# Interface edits in a minibinder against a Bradyrhizobium AMP-binding protein

The starting design was a 77-residue minibinder modelled against an AMP-binding protein, possibly a single domain of it, from an unclassified Bradyrhizobium.

Target sequence: MSEKHNPYDVGLDKCPANFLPLTPLSFLSRTAAVYPDLTSTIYGDRSFTWAQVHERCKRFASYLRWHGVGAGDTVAAMLPNVPAMNELHFSVPMVGAALNALNVRLDPPSIAFQLDHGGAKIILVDPEFAGVITDALAQMTGPKPFVIDVDDAAFKGGKRIGEI

Starting design: GELRVKARLLDKDGDRSRYELVISEDDDYLVFTFTFKNGKLVHAQYLPDEDPEDFLKSDDPESSDPKEAMAKAIGLE

This is the structural model for those sequences.
């Protein structure tokens, strides 16, 4: 049993507590508790405080749980630098899952291999990458992930996968 | 905190239907569009920039679960 208190050790093997909180989850919860009103994210005309980001991440984690995502599962994402991309780094670990943030320069065979090999249950896709992801999904041999198109106000000429 | 889910039917065509869902707590929310085909959820759109203020203030049914919210939206409750 760990001799230190670790609030994130519930349901895990007995490990020593981190004496520095290096996980994304401990950073988010501590920063939101200490600096709830400090601006965390700016996107277009909108800004979000750390308290708001924390709440948004918890809500998306609840959605992931509802969708059946948990420990041992993988969530993939092919997104540019939008708030959803950053927030996934918190939301996915909150449910015990792993995030595969796909390199946006990958080609369809490479994406298909990673989705097959990693066993992604969900993929979040920006409209910019709908074409390359559609091609990749057609090349997969295993179970396909559930697709979530992420709406992007800067959308310029891509198609959403759900519109095909 | 209490998780609140509101849903409304956007359209239905044969075995395909689409819903708007807002998952909220206090002032913060996530907006999704869900697509069903043959009773199965086959696709979602996440709308991080959508402001659902009017929907949040409506009398549309609420639930703590997205499945129940969608059922209430079409009168299955």
């Amino acid at each position: 049993m760990s001799e230190k208190h670790n609030p994130y050790d519930v349901g895990l093997d007995k490990c020593p507590a981190n004496f520095l909180p290096l996980t994304p989850l401990s950073f988010l919860s501590r920063t939101a508790a200490v600096y709830p009103d400090l601006t965390s994210t700016i996107y277009g005309d909108r800004s979000f405080t750390w308290a708001q980001v924390h709440e948004r991440c918890k809500r998306f984690a609840s959605y992931l749980r509802w969708h059946g995502v948990g420990a041992g599962d993988t969530v993939a994402a092919m997104l540019p630098n939008v708030p959803a991309m950053n927030e996934l780094h918190f939301s996915v670990p909150m449910v015990g899952a792993a995030l595969n943030a796909l390199n946006v320069r990958l080609d369809p065979p490479s994406i298909a291999f990673q989705l097959d090999h990693g066993g992604a249950k969900i993929i979040l896709v920006d409209p910019e990458f709908a074409g390359v992801i559609t091609d990749a999904l057609a090349q997969m041999t295993g179970p396909k992930p559930f697709v979530i198109d992420v709406d992007d106000a800067a959308f310029k000429g891509g198609k959403r996968i759900g519109e095909i | 905190g209490e998780l609140r889910v509101k849903a409304r039917l956007l359209d239905k065509d044969g075995d395909r239907s689409r819903y708007e869902l807002v998952i909220s707590e206090d002032d913060d929310y996530l907006v999704f569009t869900f697509t069903f085909k043959n009773g199965k959820l086959v696709h979602a759109q996440y709308l991080p920039d959508e402001d659902p203020e009017d929907f949040l203030k409506s009398d549309d049914p609420e639930s703590s679960d997205p499945k129940e919210a969608m059922a209430k939206a079409i009168g299955l409750e």

The binder's fourth strand paired with the target backbone, Ala44 and Tyr46 hydrogen-bonding to target Val147, Asp149 and Asp151. On its third strand, Leu30, Phe32 and Phe34 lay against a target helix bearing Arg59, Phe60, Tyr63 and Trp66. All structures and outcomes here are model predictions, and experiments might show otherwise. Each trial was built from and compared with the best design so far, called the working design.

## The paired strand and the helix face

In trial 1, Asp28Asn/Tyr46Phe/Leu47Ile scored below the starting design. The original residues had touched target Gln52, Phe60, Val150 and Asp151. The variant could not be placed reliably, leaving the cause open.

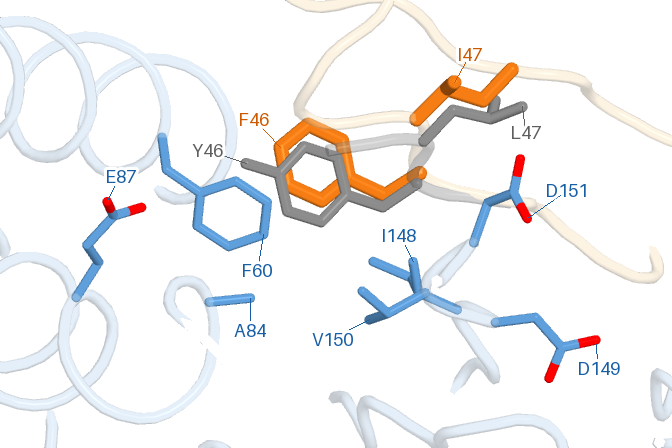
Tyr46Phe/Leu47Ile near target Phe60, Val150 and Asp151, with old side chains gray, new ones orange and target residues blue. The close-ups each come from a single predicted structure, whose polar contacts are dashed; the text goes by what most predictions agree on, which may be fewer bonds.

Gln45Tyr, in trial 2, left predicted binding about unchanged and was not kept. The tyrosine added hydrogen bonds to target Asp151 and Arg160, but binder Leu47 lost contact with that aspartate, perhaps cancelling the gain.

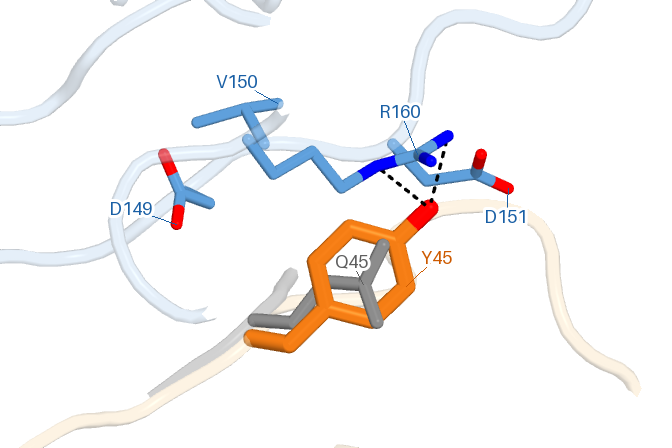
Gln45Tyr beside target Asp149, Asp151 and Arg160.

In trial 3, Phe34His was predicted to stabilize the complex greatly and entered the working design. Histidine preserved the packing against target Tyr63 and Trp66 while adding a hydrogen bond to Tyr63. A polar ring probably suits these aromatics, which carry polar groups themselves. Binder Tyr46 also gained a hydrogen bond to target Arg56.

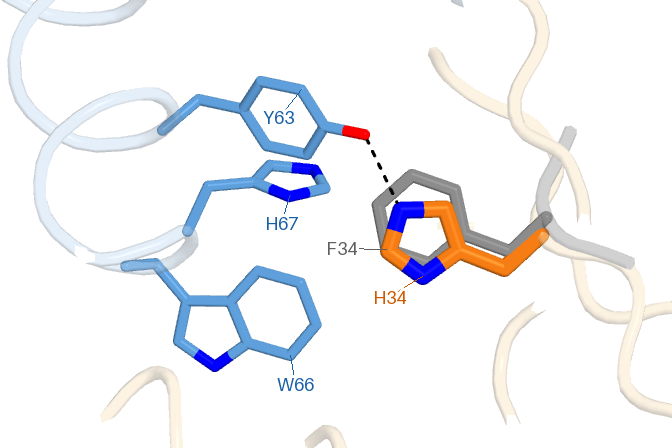
Phe34His beside target Tyr63, Trp66 and His67.

Ala44Met was computed to be unfavorable in trial 4. Methionine reached beyond target Phe146 and Ile148 to Tyr63 and His67, but binder His34 and Leu41 lost packing against the helix, suggesting that it crowded its neighbors.

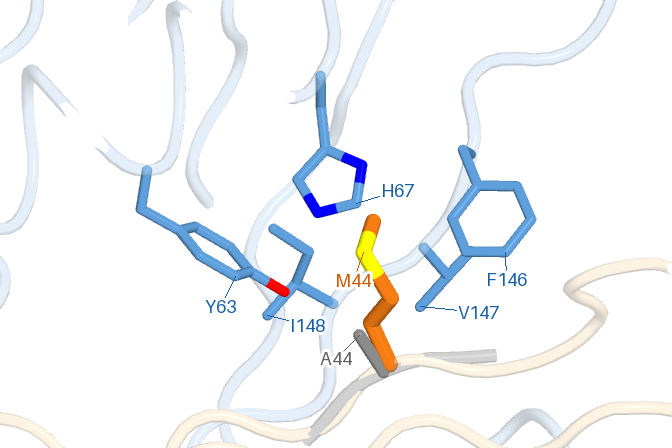
Ala44Met among target Tyr63, His67, Phe146 and Ile148.

Trial 5, Asp28Tyr/Leu30Ile/Val42Phe/Gln45Tyr, underperformed in silico. Binder Tyr45 again bonded to target Asp151 and Arg160, and Tyr28 met target Gln52 and Glu55, while Phe42 only grazed the surface. Binder Tyr46 lost its bond to target Arg56, but with other bonds gained, the contacts offer no clear explanation.

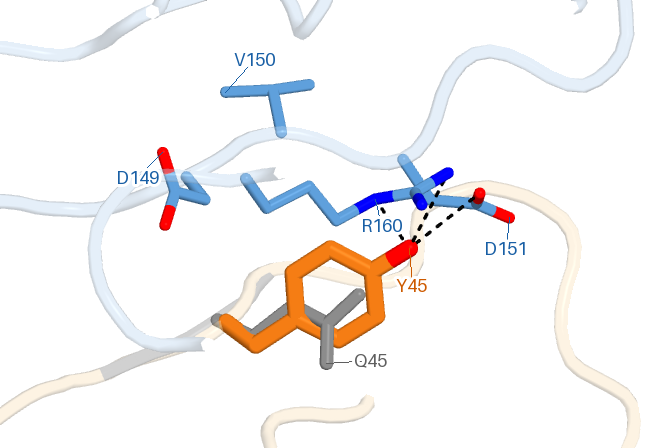
Gln45Tyr with target Asp149, Val150, Asp151 and Arg160.

In trial 6, Leu41Tyr/Gln45Arg/Asp49Asn was predicted to bind better, and all three edits were carried forward. Binder Tyr41 hydrogen-bonded to target Tyr63 and His67. Arg45 brought positive charge to target Asp149 and Asp151, plausibly outweighing repulsion from nearby Arg160. Position 49 traded a salt bridge with target Arg46 for a hydrogen bond to Asp152. No edit could be credited alone.

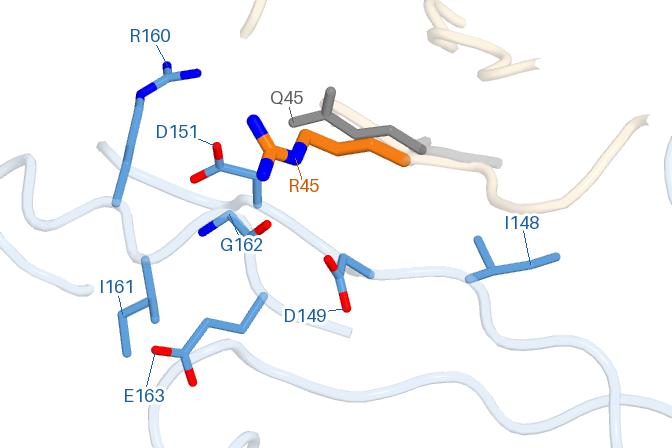
Gln45Arg near target Asp149, Asp151, Arg160 and Glu163.

Phe32Glu/Arg45Met/Tyr46Asn/Pro48Arg scored far below the working design in trial 7, and no dependable pose emerged. Binder Phe32 and Tyr46 had both covered target Phe60, so replacing them with smaller polar residues probably dismantled the hydrophobic center of the interface.

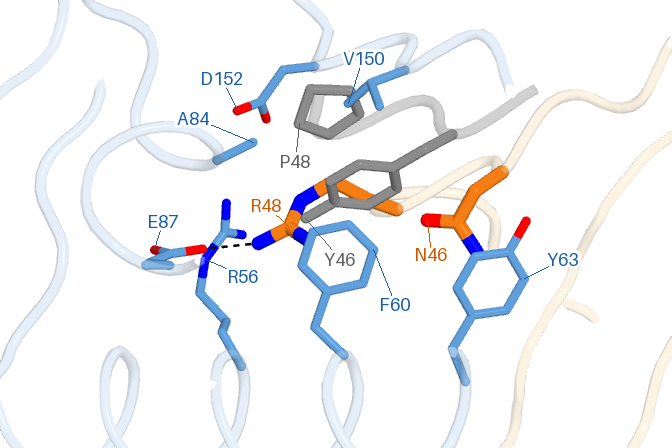
Tyr46Asn/Pro48Arg near target Arg56, Phe60, Val150 and Asp152.

## Around target Arg59 and Trp66

In trial 8, Glu25Leu/Asp28Asn/Leu30Glu/Glu50Arg was predicted to destabilize the complex. Salt bridges from binder Glu25 and Asp28 to target Arg59 gave way to one from Glu30, which lacked leucine's packing on target Arg56 and Phe60. Acids may serve better around this patch than within it.

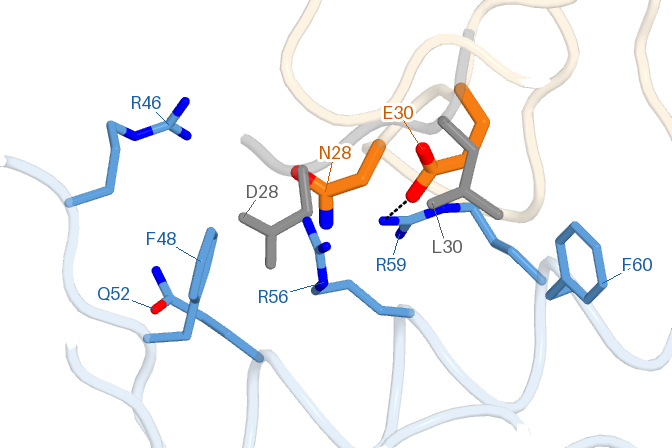
Asp28Asn/Leu30Glu near target Arg56, Arg59 and Phe60.

Leu3Glu/Leu30Val/Tyr41Leu/Met70Leu outperformed the working design in silico in trial 9 and replaced it. Binder Glu3 formed a salt bridge with target Arg59 and a hydrogen bond to Ser62, Val30 stayed against target Phe60, and Leu70 settled onto target Trp66, which methionine had only brushed. Together these apparently outweighed losing the hydrogen bonds of binder Tyr41 and the salt bridge of binder Asp28.

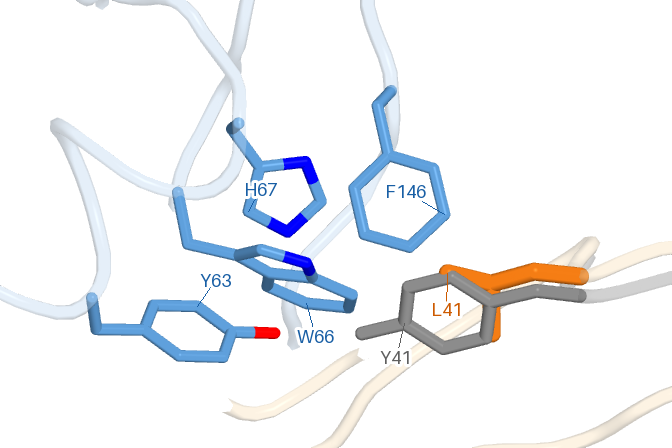
Tyr41Leu near target Tyr63, Trp66, His67 and Phe146.

## The aromatic center and adjoining loops

Trial 10, Asp28Asn/Leu41Pro/Tyr46Phe/Leu47Ile, was predicted to bind worse. Binder Phe46 kept the backbone pairing but lost packing on target Ala84 and Val150, while Pro41 and Ile47 drew away from target Phe146 and Asp151, respectively. Proline may also have distorted the strand.

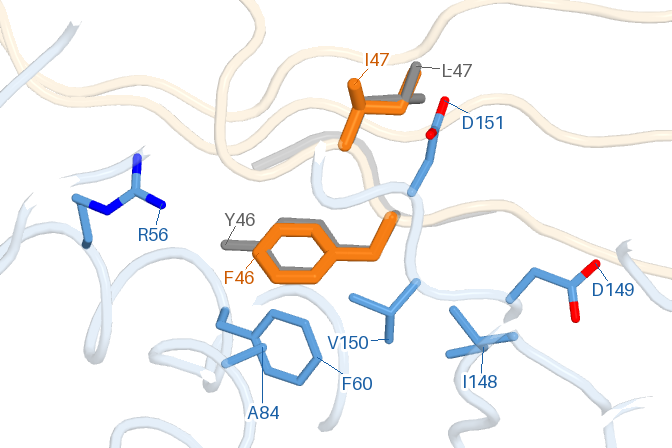
Tyr46Phe/Leu47Ile near target Phe60, Ala84, Val150 and Asp151.

In trial 11, Val42Thr/Asn49Asp/Glu50Ala scored about level with the working design and was not adopted. Binder Asp49 regained its salt bridge to target Arg46, while positions 42 and 50 made little or no contact. That bridge seemed to add little.

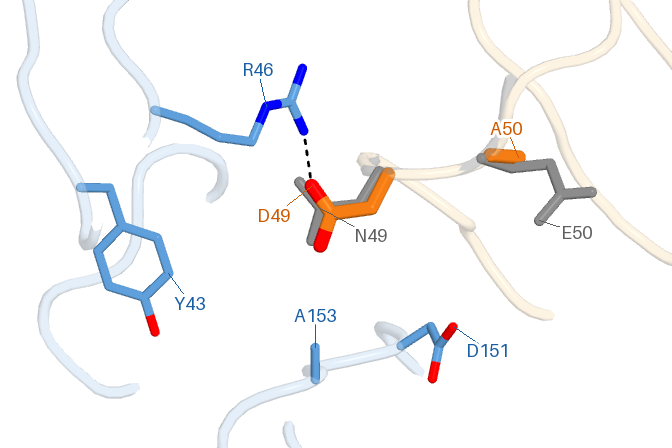
Asn49Asp/Glu50Ala near target Tyr43 and Arg46.

Glu3Leu/Tyr46Phe/Pro66Glu was computed to be strongly unfavorable in trial 12. Binder Leu3 touched target Arg59 without pairing with its charge, and Phe46 again lost target Ala84 and Val150. Binder positions 66 and 70 both left target Trp66, so the penalty may have come from several sites.

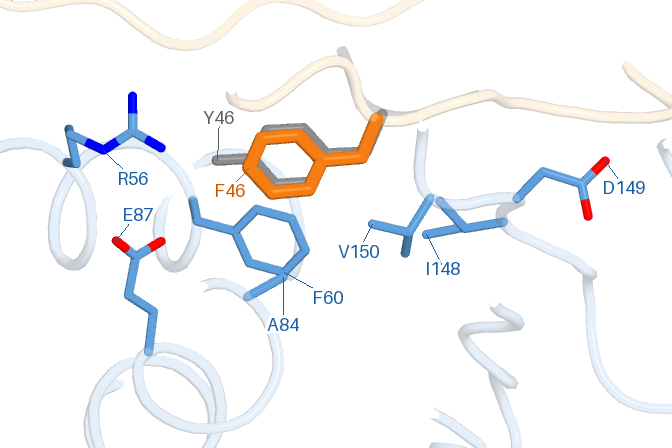
Tyr46Phe among target Phe60, Ala84 and Val150.

In trial 13, Glu3Tyr/Phe32Met/Tyr46Phe scored far below the working design. Target Arg59 lost its salt bridges to binder positions 3 and 25, the latter turning to target Arg65. Binder Met32 reached target Tyr63 but no longer Phe60. Both charge pairing and aromatic packing probably suffered.

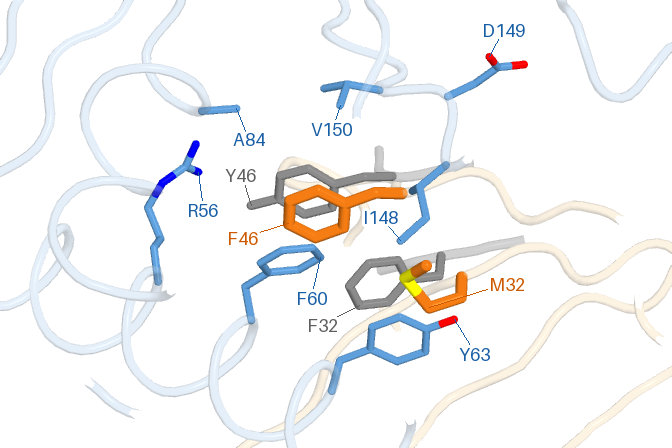
Phe32Met/Tyr46Phe near target Phe60, Tyr63 and Val150.

## The charged margins

Glu3Leu/Val30Leu/Ser58Asp/Leu70Phe, in trial 14, was predicted to bind much worse. Binder positions 30 and 70 kept their partners, and position 58 remained off the interface. The clearest loss was the bonding of binder Glu3 to target Arg59 and Ser62, though this may not explain so large a drop.

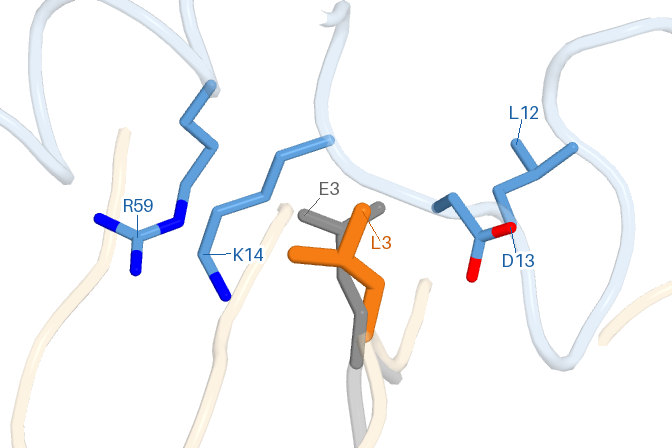
Glu3Leu near target Lys14 and Arg59, with the old binder superposed on the new pose.

In trial 15, Asp28Leu underperformed in silico. Leucine removed a like-charge approach to target Glu55 and added contact with Gln52, while binder Arg45 lost packing on target Arg160. These contacts do not readily explain the result; aspartate may better suit the binder's local fold.

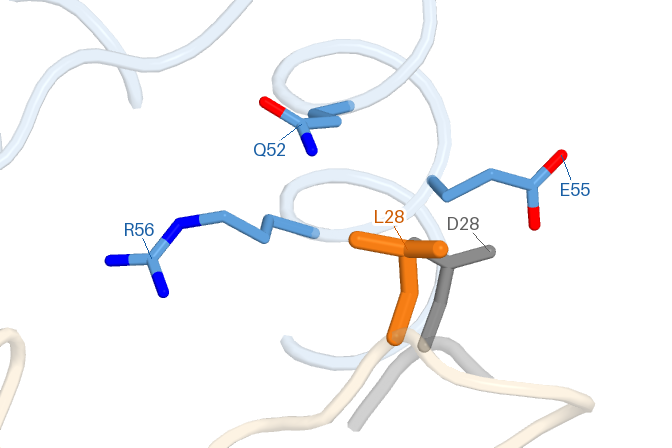
Asp28Leu beside target Gln52, Glu55 and Arg56.

Asp28Pro/Phe32Tyr/Arg45Tyr was predicted to destabilize the complex severely in trial 16, and its placement was uncertain. Possible causes were a proline in the third strand, a hydroxyl near target Phe60, and removal of the salt bridges that binder Arg45 had by then formed with target Asp149 and Glu163.

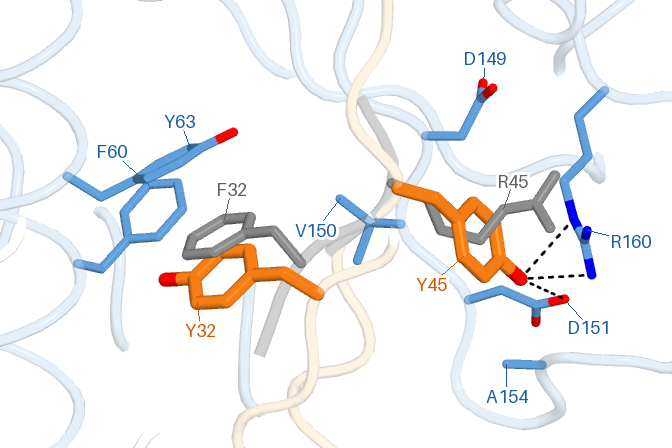
Phe32Tyr/Arg45Tyr near target Phe60, Tyr63, Asp149 and Arg160.

In trial 17, Glu3Asn/Arg45Glu/Asn49Gln was computed to be highly unfavorable. The binder adopted a different pose, with the edited residues meeting target Tyr35, Asn81 and His89. Reversing the charge that faced target Asp149 and Glu163 plausibly helped dislodge it.

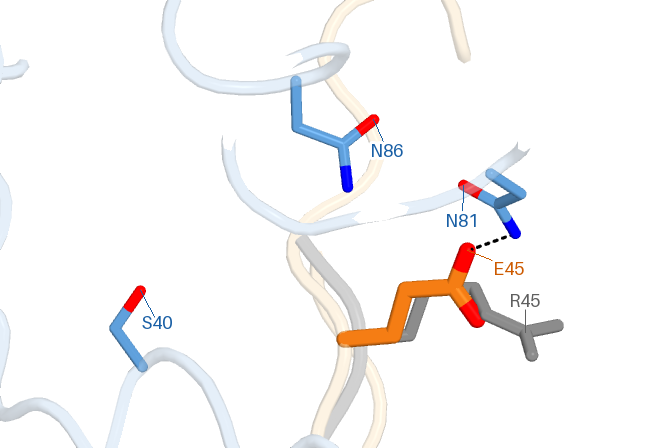
Arg45Glu near target Ser40, Asn81 and Asn86, with the old binder superposed on the new pose.

Trial 18, Glu3Ile/Ala44Ile/Pro48Phe/Asn49Glu, scored far below the working design. Binder Ile3 made no lasting contact, and Ile44 extended to target Tyr63 and His67 as methionine had. Binder position 48 left target Val150 and Asp151 for a site including Pro83 and Glu87. Lost polar bonds and added bulk may both have contributed.

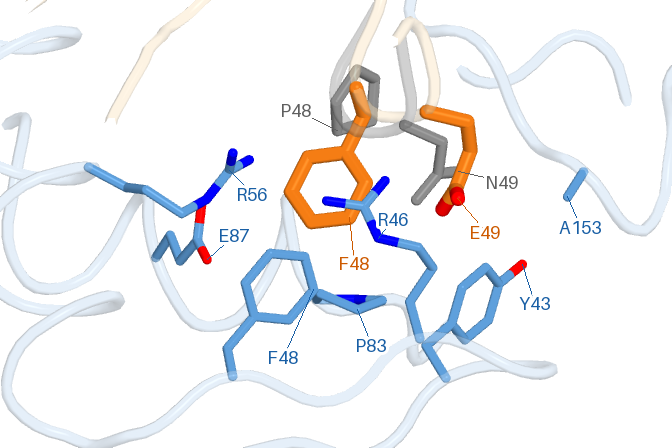
Pro48Phe/Asn49Glu near target Tyr43, Arg56, Pro83 and Glu87.

## The whole interface

The best design was that of trial 9, predicted to bind far better than the start and modelled with a confident interface. Its net edits were Leu3Glu/Leu30Val/Phe34His/Gln45Arg/Asp49Asn/Met70Leu.

Final design: GEERVKARLLDKDGDRSRYELVISEDDDYVVFTHTFKNGKLVHARYLPNEDPEDFLKSDDPESSDPKEALAKAIGLE

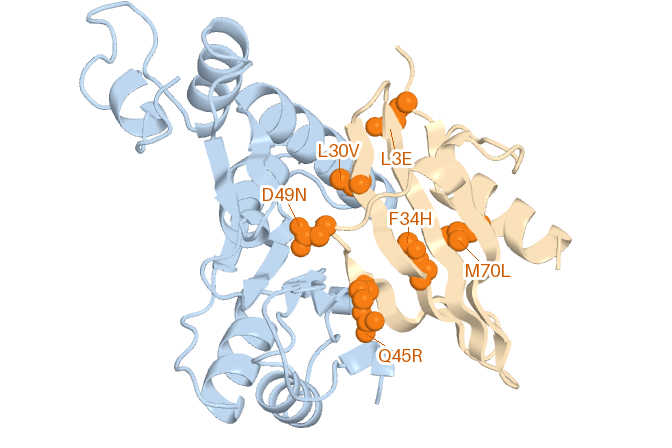
The final complex, with the target pale blue, the binder pale orange and side chains that differ from the start as orange spheres.

The predictions favored a binder that pairs its backbone with target Val147, Asp149 and Asp151 and covers target Phe60 with Phe32, Tyr46 and an aliphatic residue at position 30. Histidine at binder position 34, both packing on and bonding to target Tyr63, was the only gain isolated by a single edit. Combined edits supported an acid at position 3 joining binder Glu25 against target Arg59, arginine at 45 facing target Asp149 and Glu163, and nonpolar residues at 66 and 70 against target Trp66.

Within the binder, the predictions disfavored enlarging Ala44 or replacing Asp28. Every variant that altered Phe32 or Tyr46, put an acid at 30 or 45, or introduced proline into a strand also scored lower, although those edits were never tested alone.